# Side-chain changes in a minibinder for a DUF2249 protein

The target was a DUF2249 domain-containing protein from an unclassified Acidovorax.

Target sequence: MNTPQTPSATVDLRSVAPHNRHSLVFTTFKVLPPGAALEVINDHNPLPLRGQFDSGLFGAFSWTALENGPEQWRVEIVKPADSKPVHGVDSCCGACGG

Starting minibinder sequence: SIKEIFIPVNALKGGKPIPYTLRIIYDDPDVLGVYVAGVDLEEDTFFIILLTKENKVYVKLVKLSEGSATMTIEKNGKEKTVKVKYELLDN

This is the structural model for those sequences.
């Protein structure tokens, strides 16, 4: 029995152009407070996204499949509670300084 | 109080990233930060990402040309609306 937590953010990739999907998911994840969960909804198995998390954020997330197709995939990605806060944001947007 | 931030972005036009600055204005004490992703000139869209004091993150696809959007957030178990104004500025 899954025990999903209430997500702090939900990103539905089914309505997102493919070229924006990586940027949206990673920016949203980086904004998450420590311990918070991001739910991602997709119309395909998000294996490429998982690979990007594995290569870029090894050890800095947990991944739980909540729904495994065949028509809809839903995953929970959790930022560990002991994460350090992220200063600055991805996608060349950054309210750094100031 | 009113917050104004200027975010450098690479806005897509024909798949080519073009540098712009996105000016964001909001006035809501429950909002800790505003972030953006996916600025696309041909689709006339981008994503607003809000972080609130209750550690919730809200994501909305909005139209660049509309110059403003409203987002529904939760405060103390109740819904409230946050207005975000924005303007894309040439570099």
């Amino acid at each position: 029995m899954n025990t999903p937590q209430t997500p702090s953010a939900t990103v539905d990739l089914r309505s997102v152009a493919p070229h924006n999907r990586h940027s949206l998911v990673f920016t949203t994840f980086k904004v998450l407070p420590p311990g918070a969960a991001l739910e991602v909804i997709n119309d395909h198995n998000p294996l490429p996204l998982r690979g990007q998390f594995d290569s870029g954020l090894f050890g800095a997330f947990s991944w739980t499949a909540l729904e495994n197709g065949p028509e809809q995939w839903r995953v929970e990605i959790v930022k560990p509670a002991d994460s350090k806060p992220v200063h600055g944001v991805d996608s060349c947007c950054g309210a750094c300084g100031g | 109080s009113i917050k104004e931030i200027f975010i450098p972005v690479n806005a897509l036009k024909g798949g080519k990233p073009i540098p712009y600055t996105l000016r964001i204005i909001y006035d809501d004490p429950d909002v800790l930060g505003v972030y953006v992703a996916g600025v696309d000139l041909e689709e006339d869209t981008f994503f607003i990402i809000l972080l609130t004091k209750e550690n919730k993150v809200y994501v909305k696809l909005v139209k660049l040309s509309e110059g403003s959007a409203t987002m529904t957030i939760e405060k103390n178990g109740k819904e409230k609306t946050v207005k975000v104004k924005y303007e894309l500025l040439d570099n």

All structures and binding effects described here were predicted by computation, and none was measured in a laboratory.

## The strands facing target V31 and P33

The first variant changed the binder's Y to L at position 35 and L to Y at position 51, and was predicted to weaken binding greatly. Binder Y35, on strand 3, had rested against target V31 and V89, and L51, on strand 4, against target V31 and P33. The variant could not be placed reliably on the target, so its contacts were unknown and neither change could be singled out. The starting design remained the template, the best design so far and the basis for the next variant.

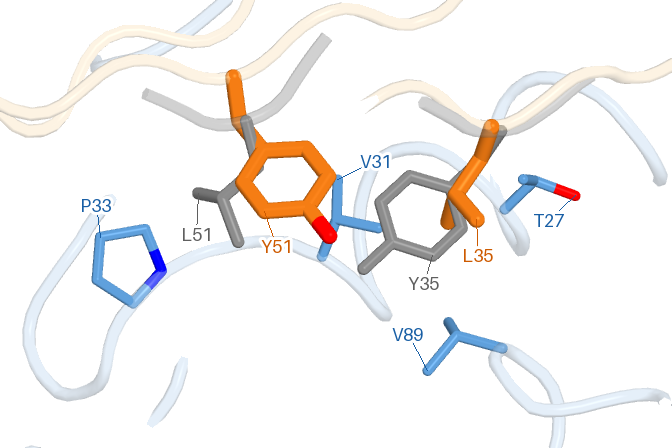
Y to L at position 35 and L to Y at position 51 are shown near target V31, P33 and V89, with old side chains gray, new ones orange and target residues blue. Throughout, dashed lines are the polar contacts of just the one model drawn; the description keeps to bonds found in a majority of the models.

Changing V to W at position 57 alone was expected to hurt severely, and was dropped. On strand 5, binder V57 had formed a backbone-to-backbone hydrogen bond with target S8 while nestling against target A9, V31 and L32. No dependable complex emerged with tryptophan, whose large ring probably could not fit where the backbones lay so close.

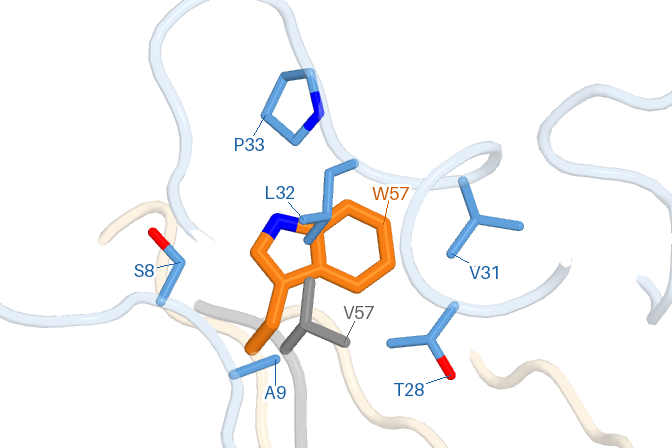
V to W at position 57 is shown with target S8, A9, V31 and L32.

The next variant combined V to T at position 36, F to V at 47, L to R at 51 and K to E at 56. It came out far behind in the prediction, with no trustworthy placement, and was discarded. Binder V36 and K56 had only grazed the target, whereas F47 had covered target V16 and L24. Shrinking that ring, or bringing a charge beside nonpolar target V31 and P33, could each have been costly.

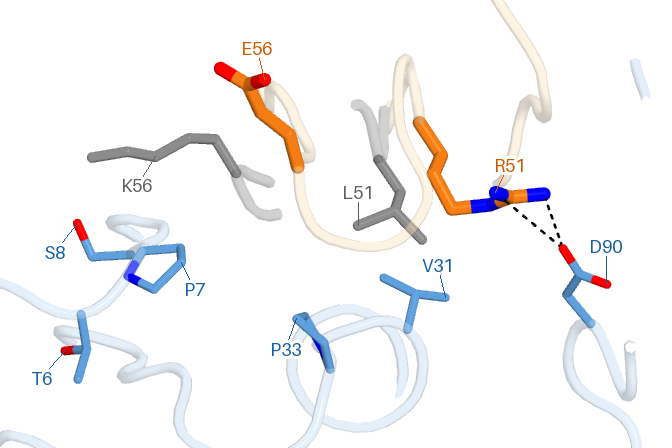
L to R at position 51 and K to E at 56 are shown near target P7, S8, V31 and P33.

A change of N to G at position 55 was predicted to strengthen binding and entered the template. Binder N55, on strand 5, had made a hydrogen bond to target S8 through the backbone and leaned on target P33, both of which glycine merely brushed. However, the binder shifted, and its I49 gained contact with target L24. Removing the side chain may have let the sheet settle more comfortably.

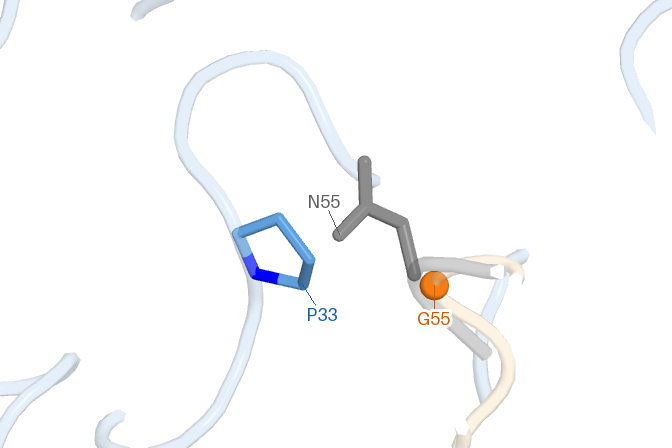
N to G at position 55 is shown beside target P33.

## The sheet over target L24 and the chain's tail

Together, V to I at position 34, A to Y at 37, F to V at 47 and L to Q at 51 were expected to hurt badly and were not kept. Binder V34 had been peripheral, but A37 and F47 had both met target L24, and L51 had met target P33. The variant's position was uncertain. Crowding at 37, a gap at 47 and added polarity at 51 were all plausible causes.

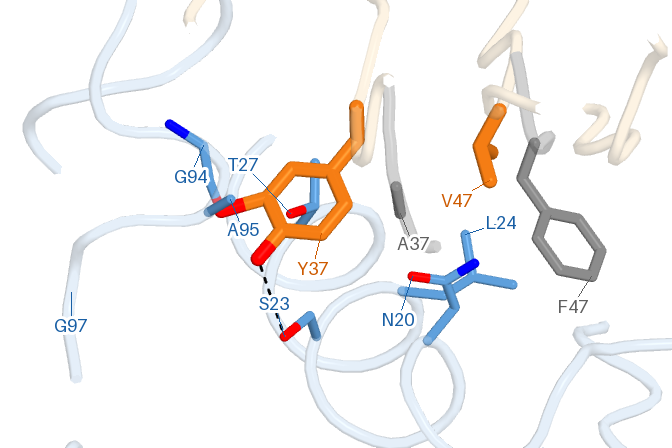
A to Y at position 37 and F to V at 47 are shown near target N20, S23, L24 and T27.

The prediction also put a variant with N to R at position 10, Y to M at 35, D to T at 40 and F to R at 47 far behind the template, which stayed. Binder N10 had lacked a steady partner, but Y35 had lain against target V31 and C92 to G94, hydrogen-bonding to the C92 backbone. Binder D40, in a loop, had hydrogen-bonded to target H19. No reliable complex resulted, perhaps because these bonds were disturbed or because arginine suited the nonpolar site of F47 poorly.

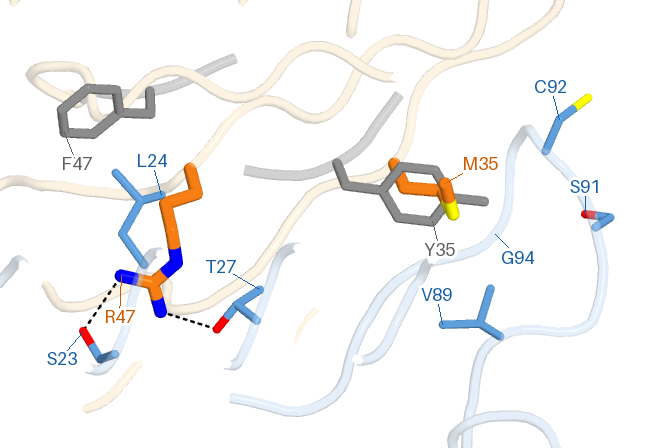
Y to M at position 35 and F to R at 47 are shown near target L24, T27, C92 and G94.

Another variant carried I to L at position 7, D to E at 40, F to W at 47 and K to R at 56. Predicted binding weakened sharply, and it was set aside without a credible placement. Binder I7 and K56 had made only glancing contacts. Although each change preserved chemical character, a longer acid might have missed target H19, and a larger ring might have crowded target V16 and L24.

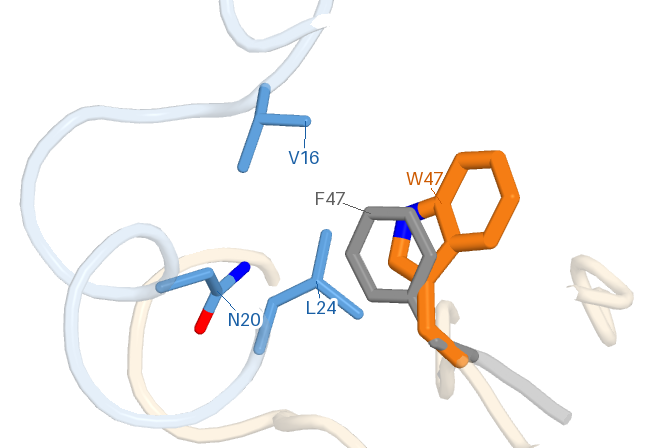
F to W at position 47 is shown with target V16, N20 and L24, the variant laid onto the template's pose.

Changing I to V at position 7, V to A at 9, V to T at 36 and L to M at 51 was expected to hurt, so the template stood. In the shifted complex, M51 only skimmed target V31 and P33, whereas leucine had sat firmly on P33. Binder position 7 lost its faint touch on target G94, position 9 still had no steady partner, and 36 still grazed target T27. Looser packing at 51 was one possible explanation.

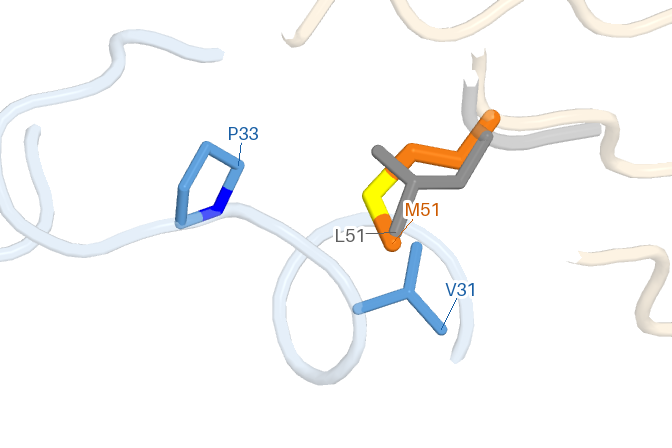
L to M at position 51 is shown beside target V31 and P33.

N to S at position 10 with Y to F at 35 left predicted binding about the same and was not adopted. The binder moved, and its S10 brushed target G98. Lacking a hydroxyl, F35 made no hydrogen bond to target C92, but it kept contact with target V31 and reached S91. The ring therefore seemed more important than its hydroxyl.

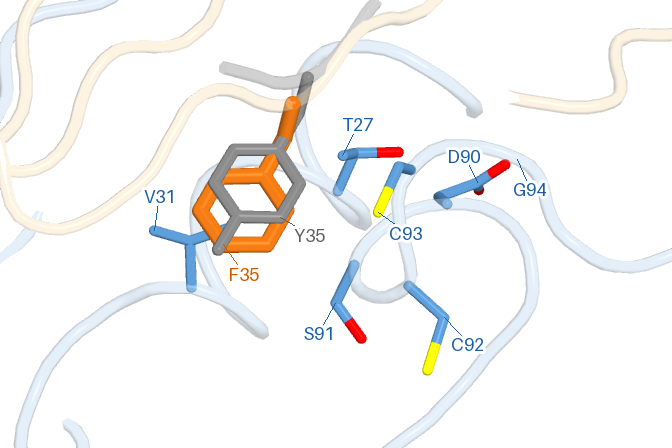
Y to F at position 35 is shown with target V31, S91, C92 and C93.

A variant with N to Q at position 10 and with L at 51, G at 55 and K at 56 each changed to Y came out far behind in the prediction and was rejected. Binder N10 had made no steady contact, L51 had rested on target P33, and G55 and K56 had lightly touched the target loop around S8. No convincing complex formed, possibly because the new rings overfilled this edge.

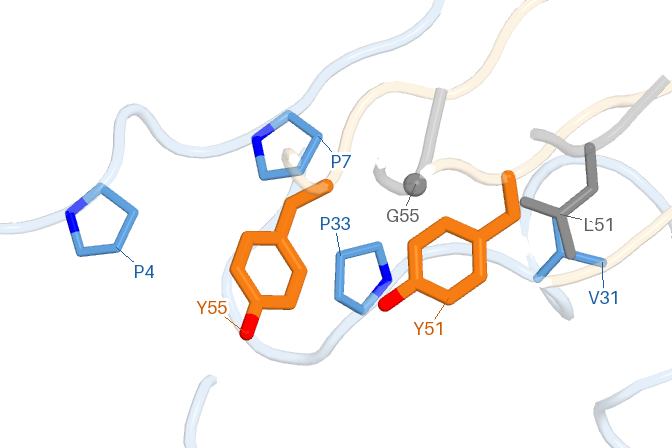
G to Y at position 55 and L to Y at 51 are shown near target P7, V31 and P33.

## The loop beside target N20 and the outer positions

E to L at position 43 and K to D at 63 were together expected to help, and both joined the template. Neither original residue had a steady target contact. In its binder loop, L43 now lightly touched target A17, H19 and N20, while D63 still had no partner. A nonpolar side chain may have suited this rim, but such slight contacts did not fully explain the gain.

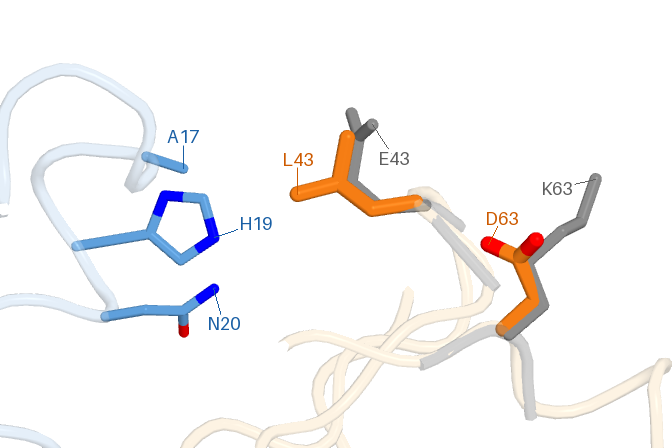
E to L at position 43 and K to D at 63 are shown with target A17, H19 and N20.

K to V at position 75 with V to I at 84 was predicted to weaken binding drastically and was not retained. These residues, on binder strands 6 and 7, had made no steady contact with the target, yet the variant could not be positioned with confidence. The contacts offered no explanation.

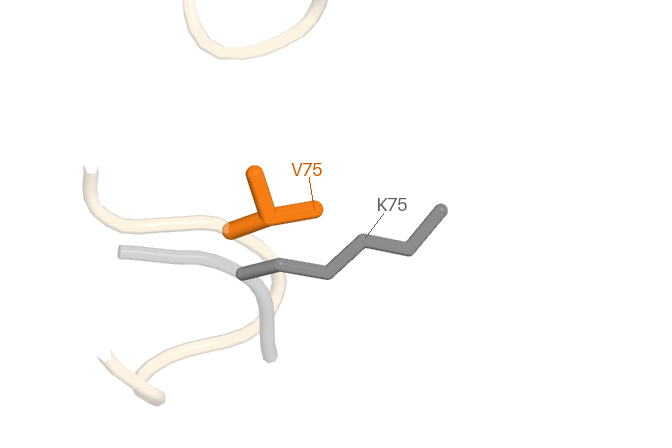
K to V at position 75 is shown with the variant laid onto the template's pose and no target residue close enough to draw.

The variant with G to N at position 38, L to Q at 61, V to I at 84 and D to P at 90 came out ahead in the prediction and became the template. Binder G38, in a loop, had scarcely reached target N20 and S23. Asparagine lay against N20 and hydrogen-bonded to its backbone and to S23. Binder Q61 brushed target S15, while I84 and P90 had no steady partners.

As the binder shifted, its I49 exchanged target T28 for V31, its L12 left target H19, and its A37 left target L24. Filling the space at 38 was a likely contributor, though untested alone. The presence of I84 here also cast suspicion on V75 in the preceding variant.

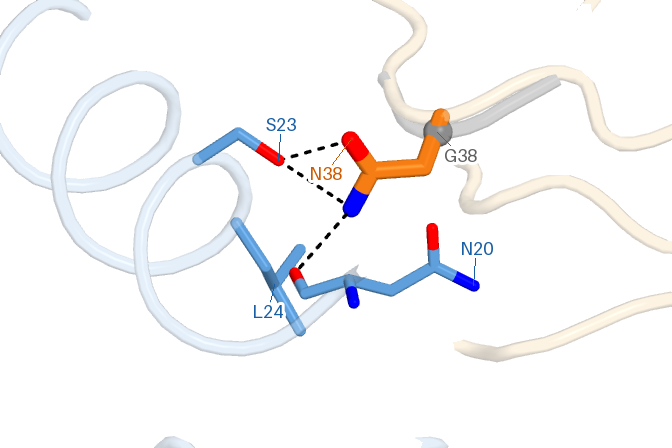
G to N at position 38 is shown with target N20, S23 and L24, the old binder laid onto the new pose.

## The face along the target helix

Changing V to W at position 59 made essentially no difference to predicted binding, and valine stayed. On strand 5, binder V59 had contacted target L24. Tryptophan kept that contact, reached target V11 and V16, and hydrogen-bonded to the target T10 backbone. The binder shifted, its F47 gaining target N20 and its I49 target L24, but A37 lost target T27, F47 lost target V16, and D40 lost its bond to target H19. Gains and losses apparently cancelled.

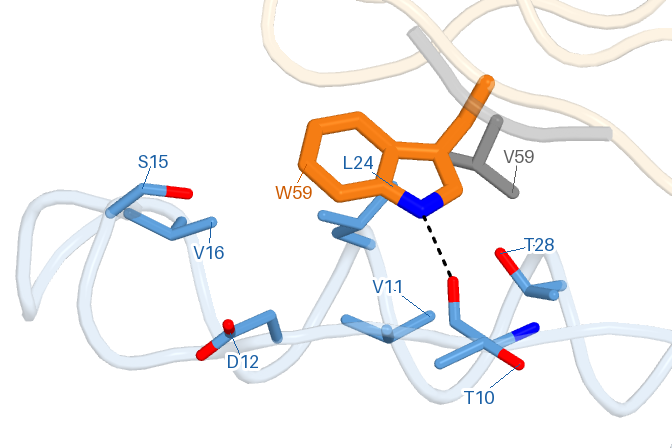
V to W at position 59 is shown with target T10, V11, V16 and L24.

V to M at position 36 was expected neither to help nor to hurt, and the template was unchanged. On strand 3, binder V36 had grazed target T27 and G94, and methionine grazed only T27. The extra length evidently found little to grip.

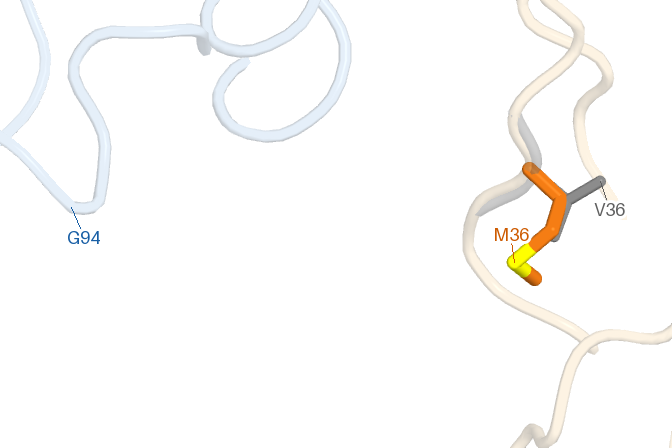
V to M at position 36 is shown near target G94.

Combining Y to F at position 26, Y to F at 35, L to F at 51 and K to I at 56 was predicted to weaken binding greatly, and none was kept. No reliable placement was found. Binder Y26 had lacked steady contacts, K56 had skimmed target P7 and S8, and Y35 had met target V31 and C93. Since F35 had been tolerated earlier, the ring replacing L51 against target V31 and P33 was a stronger suspect, though not an isolated one.

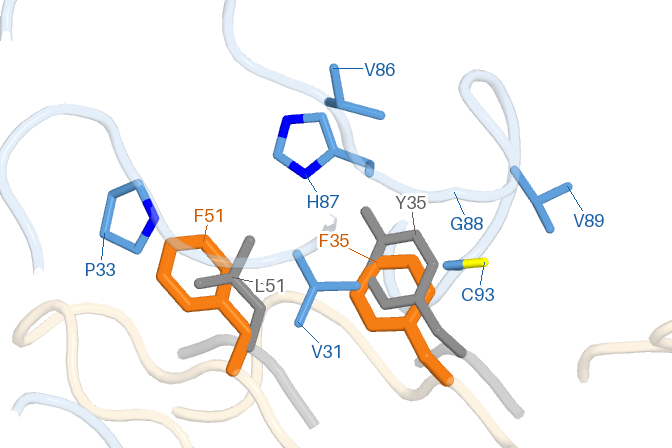
Y to F at position 35 and L to F at 51 are shown near target V31, P33, V89 and C93.

I to R at position 5, P to D at 8, L to M at 22 and N to V at 38 were jointly predicted to strengthen binding and were carried forward. Binder positions 5 and 22 had no steady contacts before or after, and 8 still just touched target A95. V38 gave up asparagine's hydrogen bonds but fitted against target N20, S23 and L24. In the shifted complex, binder D40 gained a hydrogen bond to target N20 and I49 regained target T28, while V59 lost target L24. Close packing at 38 may have mattered more than polarity, although the changes were not separated.

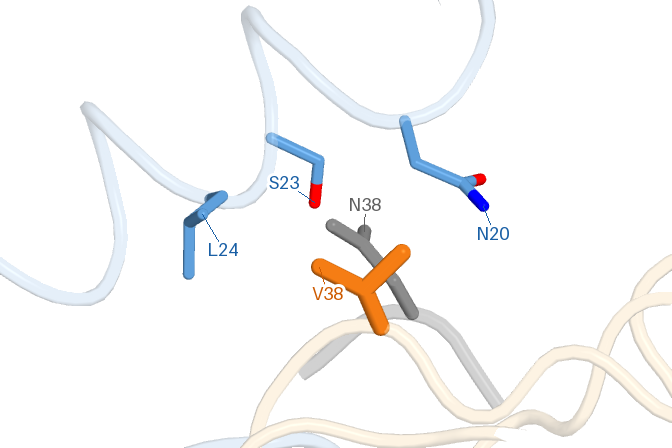
N to V at position 38 is shown with target N20, S23 and L24.

## What the target wants from a binder

That variant was the best overall, far ahead of the starting design in the prediction and with a confidently modelled interface.

Final minibinder sequence: SIKERFIDVNALKGGKPIPYTMRIIYDDPDVLGVYVAVVDLELDTFFIILLTKEGKVYVKQVDLSEGSATMTIEKNGKEKTVKIKYELLPN

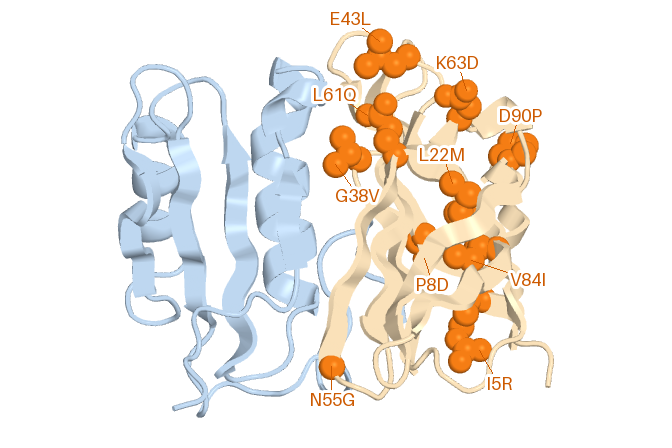
The whole final complex is shown with the target pale blue, the binder pale orange and side chains differing from the start as orange spheres.

The predictions favored a largely nonpolar sheet laid along the target helix. Binder F47 covered target V16 and L24, A37 met target T27, and I49 spanned target T27, T28 and V31. An aromatic ring at binder position 35 suited target V31, and leucine at 51 suited target P33. Compact V57 fitted against target A9, V31 and L32 while pairing its backbone with target S8, and glycine was preferred to asparagine at nearby 55. At the helix's other end, the predictions favored a modest side chain at binder position 38, with D40 hydrogen-bonding to target H19 and N20.

The clearest thing to avoid was tryptophan at 57, whereas the same residue at 59 was tolerated without predicted benefit. Every variant replacing binder F47, L51 or K56 also fell behind, but always with other changes present, so the predictions supported keeping those residues without establishing that each was essential.